Biochemist: What surface does this 94-residue minibinder cover? Its target is a Myxococcia protein containing a copper type II ascorbate-dependent monooxygenase C-terminal domain.

Target: MRSLSVLIPFTLLAACAQQGASEGIQPTHSHSFEPIMVERGEEVADVCQSWTLDNDEPLFVSKIRQTNGGAWHHSNWFFVPETTYPGPDGTWDCDDRGFHDVTAGLEGGAFFAQSTQTLQELQAFQQGAVLEIPPRHKIVGGVHLVNVSAGALETALRFDIETVHEDQVEVRLRPIAFTNTALDIEPQAESRYGMTCDLGPQFQSVLGEPPDYSIYYVLAHYHEWGNYFRLSFVDDSGAERTIFELENSIGEPLGITLDPPIPSLGAGRLRVECGYLNDTDRRLTYGLAGKEMCVFLAYSDADLKIGASSAENTAMGPNEDGVFMNETACGPLLAVRAD

Starting binder: STEEDRKYYSFVQEGFKDILGESIDDPPKAFRKMIQFLDHLKKFFSKPVADLIDEILEKIKKQKNSPEVSSMTPEQVEAFFNPLRDQILDKIMS

This is the structural model for those sequences.
């Protein structure tokens, strides 16, 4: 008689488990981008795709699901004013219009970041939490395709978007994004990089108050040598409280919905840690193909868009397990009041 | 420079790192991307910083048009761009 729960079909148990942590999506908007033909062994980079929303009113986005047909190594997507990177929708050479993640994030905001090599991925927020896309915006993404399959692929990315009415909105989410650009990963070694940024001065200067916010979603971004990620709050005493920690491989989702959201509880600092096992004979530095990254994108209820990059790294030597430890200084923060 | 300029310090660092990380082995591409990035980014800065970025853009365009650009080594590309990045960062913080 141990097995009353075993009589429940696997499909029903999976559905029940997802209701509490992550729900499916009821799309109000959907878009399939133009298919891209990728030959066996081909790498496609510097390709951009765009989709003009034609929205005369703001959109209040609660969930975004991407799906693709394979070969999608990575893609980052932004909402920007429709006049940014001018030209028709479709597929275009990123260089022809000057697309870059930094300028897209400044002119608009992060929409969706695809975890490395995922085929399907849901970015969802708790009920009442949204991304607001202002009127007259478009979605633009930089894409990176790598076809490691046996033959040519015709592949496309699709977004399914759930929007809600404005009267259902309880909180408008804003991005927090840190990038550690000071990576210098030893060949044939395991390494770890930590960077701690103090948000207190930016909250004081822009909002006139100490940090008091909650994190609703976190996505880690690293490449194939990454083996560890942690995001944590750090209080004035230096005590760390984990927000999100993972050891997932590429091809798995690297993001999580935090429901309930995780509050700062007076902690003024955020710390990002990334770990790597470099099994190659070359040093891995920061960058795109054949290099590494240590990035997170979080969404919070703070009235700020926050970005940080790294300053100087200090190598701390190996720990007791032979992992090369590094502490990276935080560079000056970008903090812009959310409108 | 102004206090508003300082808000964009980390984006200058990130943009230079990203573009060089992506394209240091293809110097004509690195130069083209840097020109586009700086031309977009200067709109967020005050006139003193934007004017410096325009001077730097002219130096980058001149080097891009030289016959030896396609044969530059990664070390030569870094040696060209790193001081220009630092000039912008120093101006922002001045």
């Amino acid at each position: 008689m141990r097995s009353l729960s075993v009589l429940i079909p696997f499909t029903l148990l999976a559905a029940c488990a997802q209701q509490g942590a992550s729900e499916g999506i009821q799309p109000t908007h959907s878009h399939s981008f133009e298919p891209i033909m990728v030959e066996r062994g081909e790498e496609v980079a510097d390709v951009c795709q765009s989709w003009t929303l034609d929205n005369d009113e703001p959109l209040f986005v609660s969930k975004i699901r991407q799906t693709n047909g394979g070969a999608w190594h990575h893609s980052n997507w932004f909402f920007v004013p429709e006049t940014t990177y001018p030209g028709p929708d479709g597929t275009w050479d990123c260089d022809d219009r000057g697309f870059h993640d930094v300028t897209a994030g400044l002119e608009g905001g992060a929409f969706f970041a695809q975890s490395t090599q995922t085929l399907q991925e849901l970015q969802a927020f708790q009920q009442g939490a949204v991304l607001e896309i202002p009127p007259r915006h478009k979605i633009v993404g930089g894409v990176h395709l790598v076809n490691v399959s046996a033959g040519a692929l015709e592949t496309a990315l699709r977004f399914d978007i759930e929007t809600v009415h404005e009267d259902q909105v309880e909180v408008r989410l804003r991005p927090i994004a840190f990038t550690n650009t000071a990576l210098d990963i030893e060949p044939q070694a395991e390494s770890r990089y930590g960077m701690t940024c103090d948000l207190g001065p930016q909250f004081q200067s822009v909002l006139g108050e100490p940090p008091d916010y909650s994190i609703y979603y976190v996505l880690a971004h690293y490449h194939e040598w990454g083996n560890y990620f942690r995001l944590s709050f750090v209080d004035d005493s230096g005590a760390e409280r984990t927000i999100f920690e993972l050891e997932n491989s590429i091809g798995e989702p690297l993001g999580i919905t935090l429901d309930p959201p995780i509050p700062s509880l007076g902690a003024g600092r955020l710390r990002v840690e990334c770990g790597y096992l470099n099994d190659t004979d070359r040093r891995l530095t920061y960058g795109l193909a054949g290099k590494e990254m240590c990035v997170f994108l979080a969404y919070s209820d703070a009235d700020l868009k926050i970005g940080a990059s790294s300053a100087e790294n200090t190598a701390m030597g190996p720990n007791e397990d032979g992992v090369f430890m590094n502490e990276t200084a935080c560079g000056p923060l970008l903090a812009v009041r959310a409108d | 420079s102004t206090e508003e300029d300082r808000k964009y310090y980390s984006f200058v660092q990130e943009g230079f790192k990203d573009i060089l990380g992506e394209s240091i082995d293809d110097p004509p591409k690195a130069f083209r991307k840097m020109i586009q990035f700086l031309d977009h980014l200067k709109k967020f800065f005050s006139k003193p910083v934007a004017d410096l970025i325009d001077e730097i853009l002219e130096k980058i365009k001149k080097q891009k048009n030289s016959p030896e650009v396609s044969s530059m080594t990664p070390e030569q590309v870094e040696a060209f761009f790193n001081p220009l990045r630092d000039q912008i960062l120093d101006k922002i913080m001045s």

Structural biologist: Two binder helices cover a hydrophobic patch around the target's V102, L106 and L334, along with its acidic D46, D95 and E107. Every structure and outcome here is computed, not measured.

Biochemist: Binder F11 rests on that patch, and K33 forms salt bridges with target D46 and D95. Would F11M+K33M strengthen binding?

Structural biologist: No, predicted binding weakens sharply. No reliable pose emerges, so contacts cannot tell us which swap is responsible.

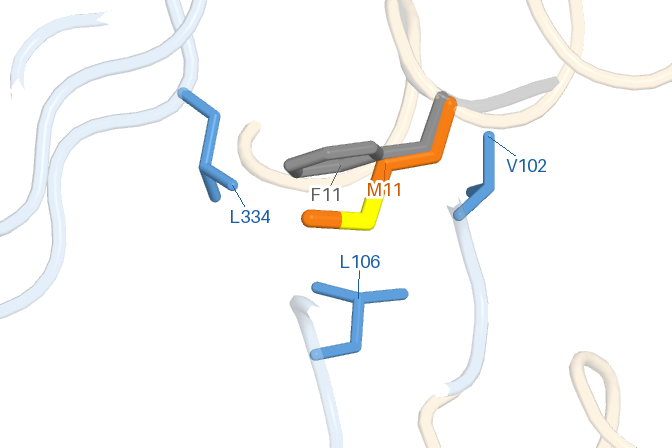
F11M overlaid on the earlier pose near target V102, L106 and L334, with the old side chain gray, the new orange and target residues blue. Dashes in these pictures mark polar contacts in a single prediction; a bond that most other predictions lack is treated as absent in the text.

Biochemist: Binder K7 grazes target A335, while F44 lies against target L106 and E107. Would K7Q+F44D make the binder better?

Structural biologist: Probably not; it looks far worse, with no dependable pose, so we keep the start. Aspartate may both uncover the leucine and repel the glutamate.

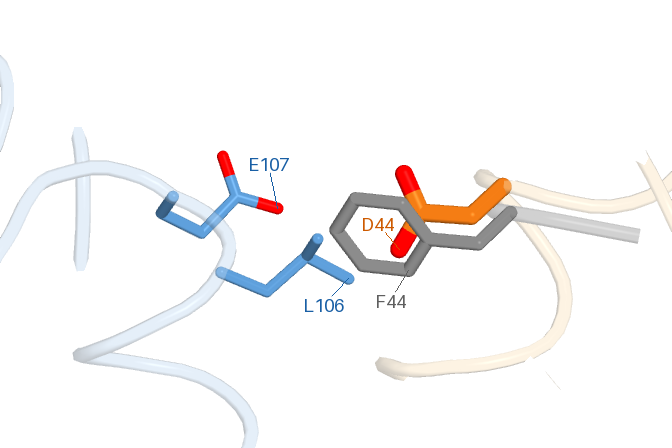
F44D beside target L106 and E107.

Biochemist: Binder K7 and K17 only brush target A335 and T181, respectively. What happens with K7N+K17A?

Structural biologist: Predicted binding increases, making this the best design so far. N7 meets target L334, and A17 fits against target T181 and Y286. Shorter side chains may let the first helix settle closer.

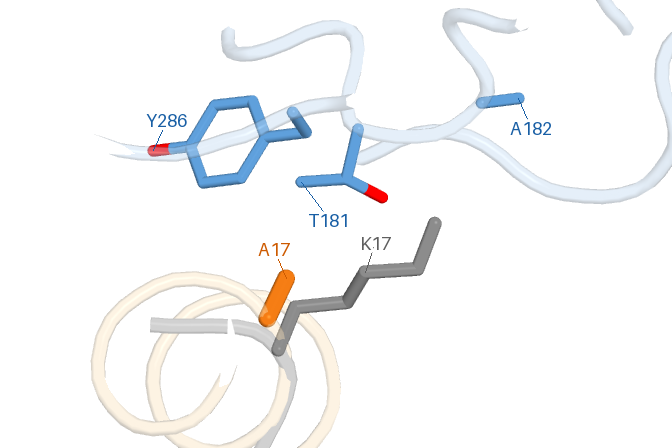
K17A beside target T181 and Y286.

Biochemist: Binder N7 now touches target L334, and K29 pairs with target D46. Is N7Y+K29Y stronger or weaker than the best design so far?

Structural biologist: Weaker, by prediction. Y7 only skims the surface, while Y29 contacts and hydrogen-bonds to target D46. Losing the charge pair may contribute.

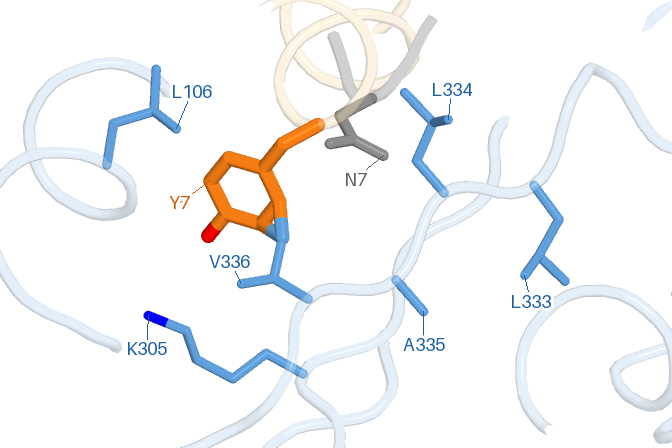
N7Y near target K305, L334, A335 and V336.

Biochemist: Binder Q36 hydrogen-bonds to the target's D95 backbone, and H40 to its E107. Would Q36H+H40R strengthen binding?

Structural biologist: No, it is expected to weaken. H36 keeps the glutamine's contacts. R40 gains a salt bridge to target E107, but binder K43 loses its own, so the two may compete.

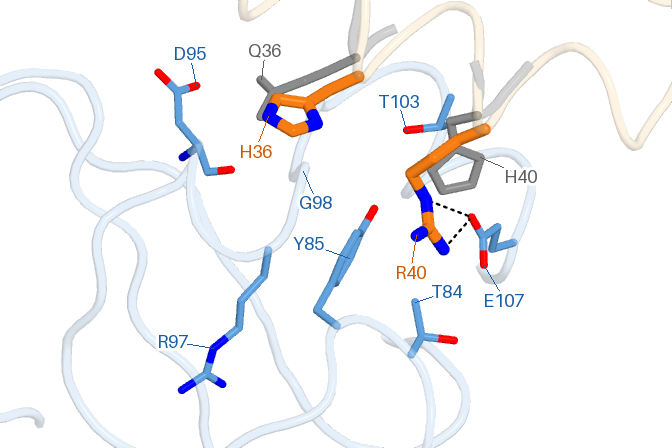
Q36H+H40R near target Y85, D95, G98, T103 and E107.

Biochemist: Binder R6 grazes target P332 and L333, and D18 hydrogen-bonds to target H100. Would R6M+D18I be an improvement?

Structural biologist: Probably not; it looks worse. M6 has no stable contact, and I18 moves onto target V102 and T179. That greasy contact may not repay the lost hydrogen bond.

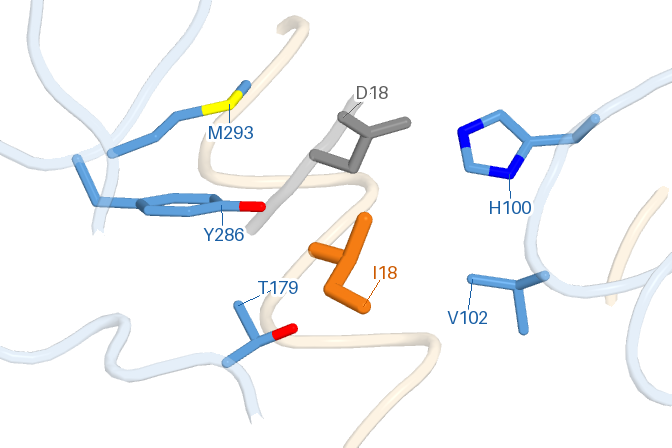
D18I near target H100, V102 and T179.

Biochemist: Binder E14 touches target V102 and hydrogen-bonds to target T179. What does E14Q do?

Structural biologist: Modelled binding increases, and the swap carries forward. Q14 keeps those contacts, and the binder's G21 backbone gains a hydrogen bond to target K291. A neutral amide is plausibly easier to bury than a carboxylate.

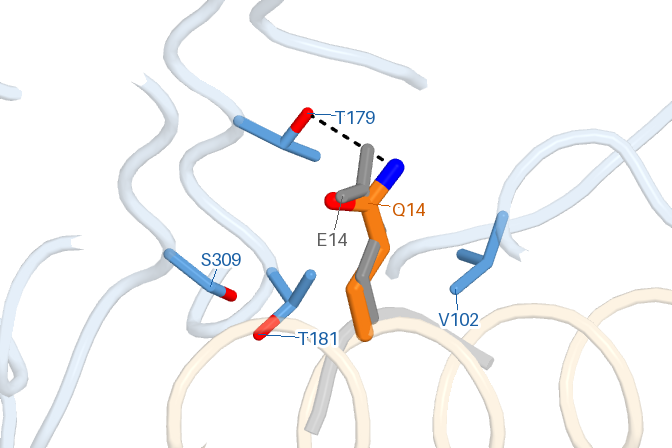
E14Q beside target V102 and T179.

Biochemist: Binder G21 has that backbone bond, and H40 sits against target Y85, T103 and E107. Is G21A+H40R stronger or weaker?

Structural biologist: Much weaker, in the prediction. A21 touches target Y286 but loses the backbone bond, while R40 again pairs with target E107. Both designs containing H40R suffer, which casts suspicion on arginine without isolating it.

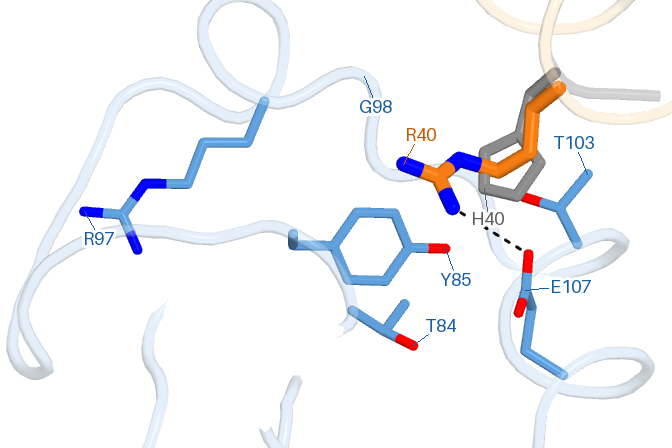
H40R beside target Y85, T103 and E107.

Biochemist: Binder F11 still covers target V102, L106 and L334, and R32 forms a salt bridge with target D95. Would F11A+R32K strengthen binding?

Structural biologist: Yes, predicted binding gets much stronger, giving a new best design so far. A11 hardly reaches the patch, and K32 touches target D95 without the bridge. However, binder Y8, S10 and Q14 gain contacts with target V336, L333 and S309, respectively. Removing the ring may let the helix seat better.

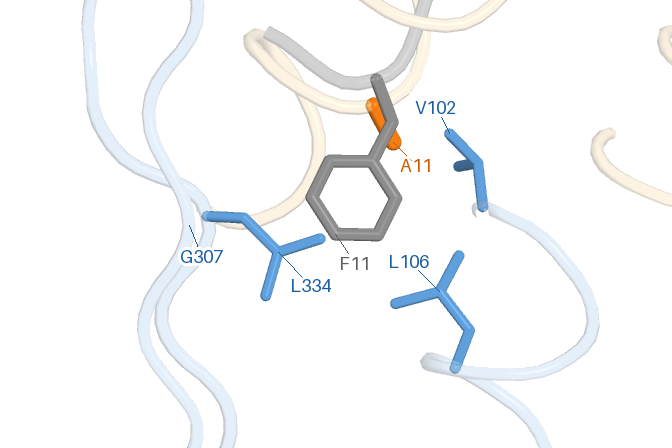
F11A near target V102, L106 and L334.

Biochemist: Binder K29 pairs with target D46, and K33 with target D46 and D95. Would K29R+K33S make it better?

Structural biologist: Probably not; it looks worse. R29 bridges both aspartates, while S33 only hydrogen-bonds to target D95. A charge nearby apparently cannot replace the long, basic side chain at 33.

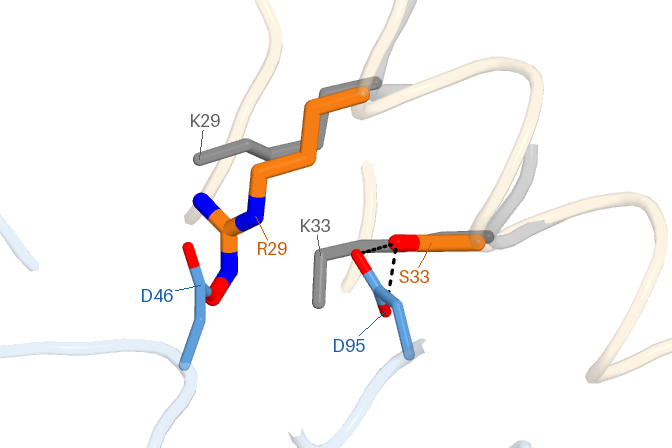
K29R+K33S beside target D46 and D95.

Biochemist: Binder E3 hydrogen-bonds to target S205, and K32 leans on target D95. Suppose we introduce E3I+K32R?

Structural biologist: Computed binding stays about level. I3 only brushes the serine, and R32 regains its salt bridge. This suggests that F11A drives the earlier gain, though the two swaps here could offset each other.

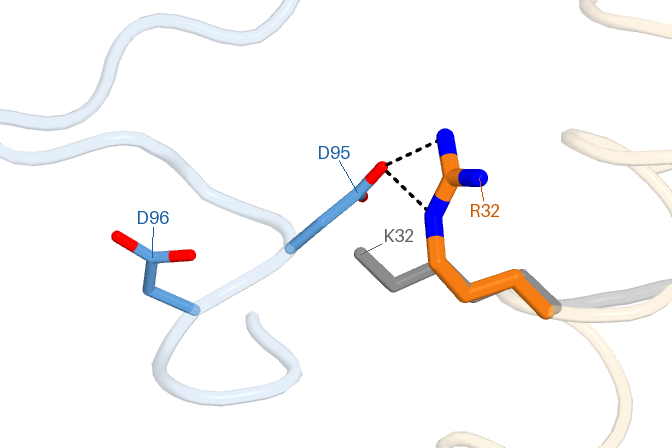
K32R beside target D95 and D96.

Biochemist: Binder N7 shares a backbone hydrogen bond with target A335, and K33 bridges the two aspartates. Is N7Q+K33R stronger or weaker?

Structural biologist: Neither; it is predicted to bind about equally, so the best design so far stands. Q7 touches target L334, and R33 keeps both bridges, suggesting that either basic residue serves.

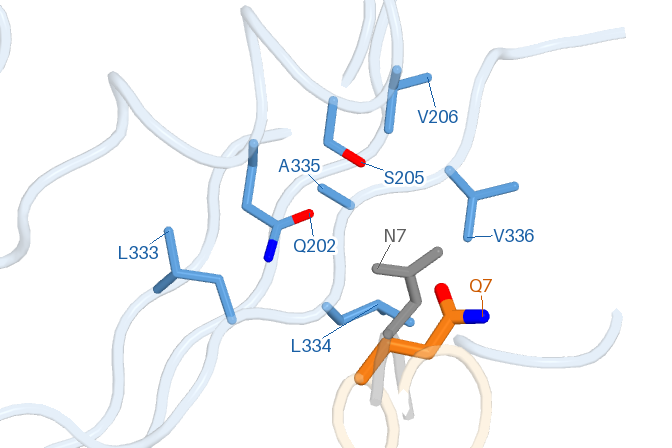
N7Q near target L334 and A335.

Biochemist: Binder G15 lightly touches target H100 and V102, and K43 pairs with target E107. Would G15Q+K43R strengthen binding?

Structural biologist: No, predicted binding falls steeply. R43 keeps the bridge, and Q15 presses against the histidine and valine, hydrogen-bonding to the latter's backbone. Yet binder S10, Q14 and D18 lose contacts, so the added bulk may prop the helix away.

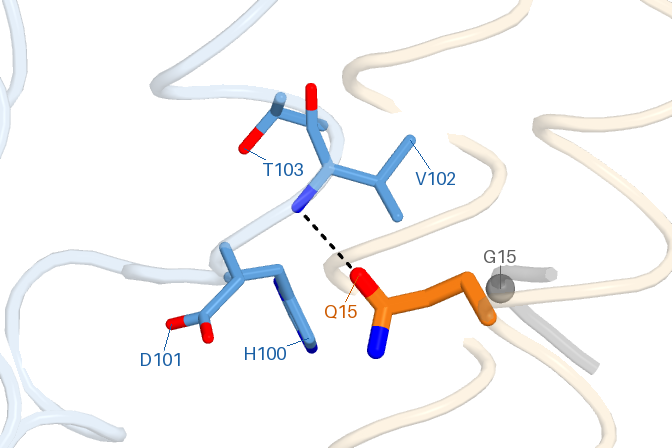
G15Q beside target H100 and V102.

Biochemist: Binder Q14 now hydrogen-bonds to target Y286 and S309, and K29 still pairs with target D46. Would Q14F+K29I improve things?

Structural biologist: Probably not; it looks far worse. The pose shifts, with F14 lying against target V102, L334 and nearby residues, and I29 making no lasting contact. The lost hydrogen bonds and salt bridge may both matter.

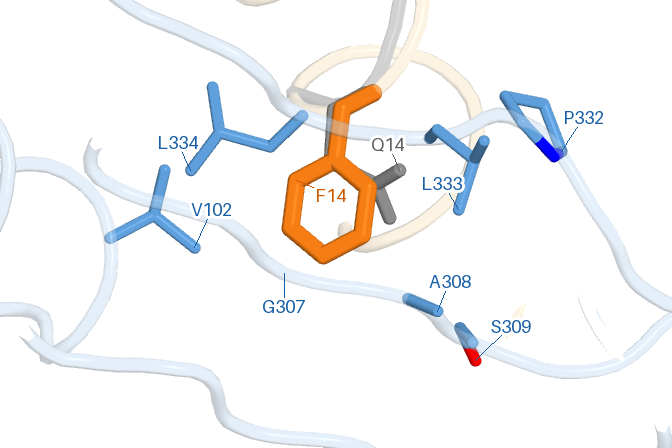
Q14F near target V102, S309 and L334, with the old binder overlaid on the new pose.

Biochemist: Binder E3 bonds to target S205, and I24, in a loop, just reaches target K291. What happens with E3N+I24D?

Structural biologist: Predicted binding stays put. D24 forms a salt bridge with that lysine, while N3 loses steady contact. The effects may cancel, or both may be small.

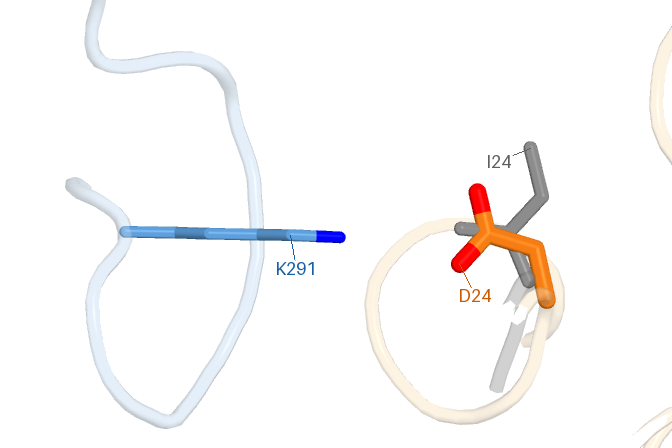
I24D beside target K291.

Biochemist: Which design comes out best overall?

Structural biologist: The one carrying K7N+F11A+E14Q+K17A+R32K. It is predicted to bind far better than the start, with a confidently modelled interface.

Final binder: STEEDRNYYSAVQQGFADILGESIDDPPKAFKKMIQFLDHLKKFFSKPVADLIDEILEKIKKQKNSPEVSSMTPEQVEAFFNPLRDQILDKIMS

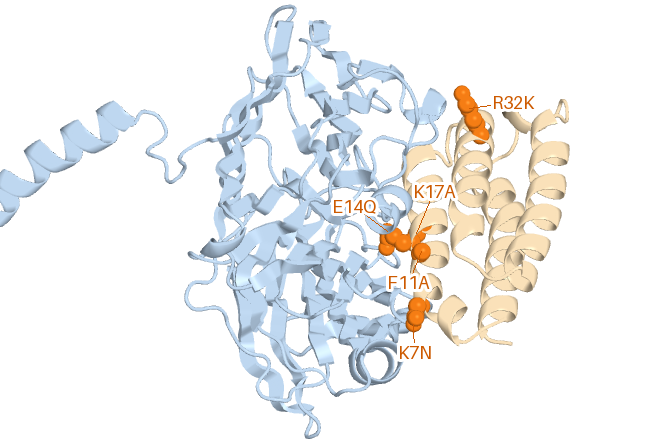
The final complex, with the target pale blue, the binder pale orange and side chains that differ from the start as orange spheres.

Biochemist: So what does this target want from a binder?

Structural biologist: On the binder's first helix, the predictions favor a close fit: alanine at 11 and 17, glycine at 15 and 21, and an amide at 7 and 14. Only E14Q is tested alone, so the other preferences are less certain. Binder Y8 covers target L106 and V336, while binder D18 offers a polar partner to target H100 and Y286.

On the second helix, they favor keeping aromatic F37 and F44 over the target's V102 and L106, and histidine at 40. Basic side chains at 29, 33 and 43 complement the target's D46, D95 and E107, while 32 seems to accept lysine or arginine. They argue against bulk on the first helix's contact face, arginine at 40, an acid at 44, and removing the positive charge at 29 or 33.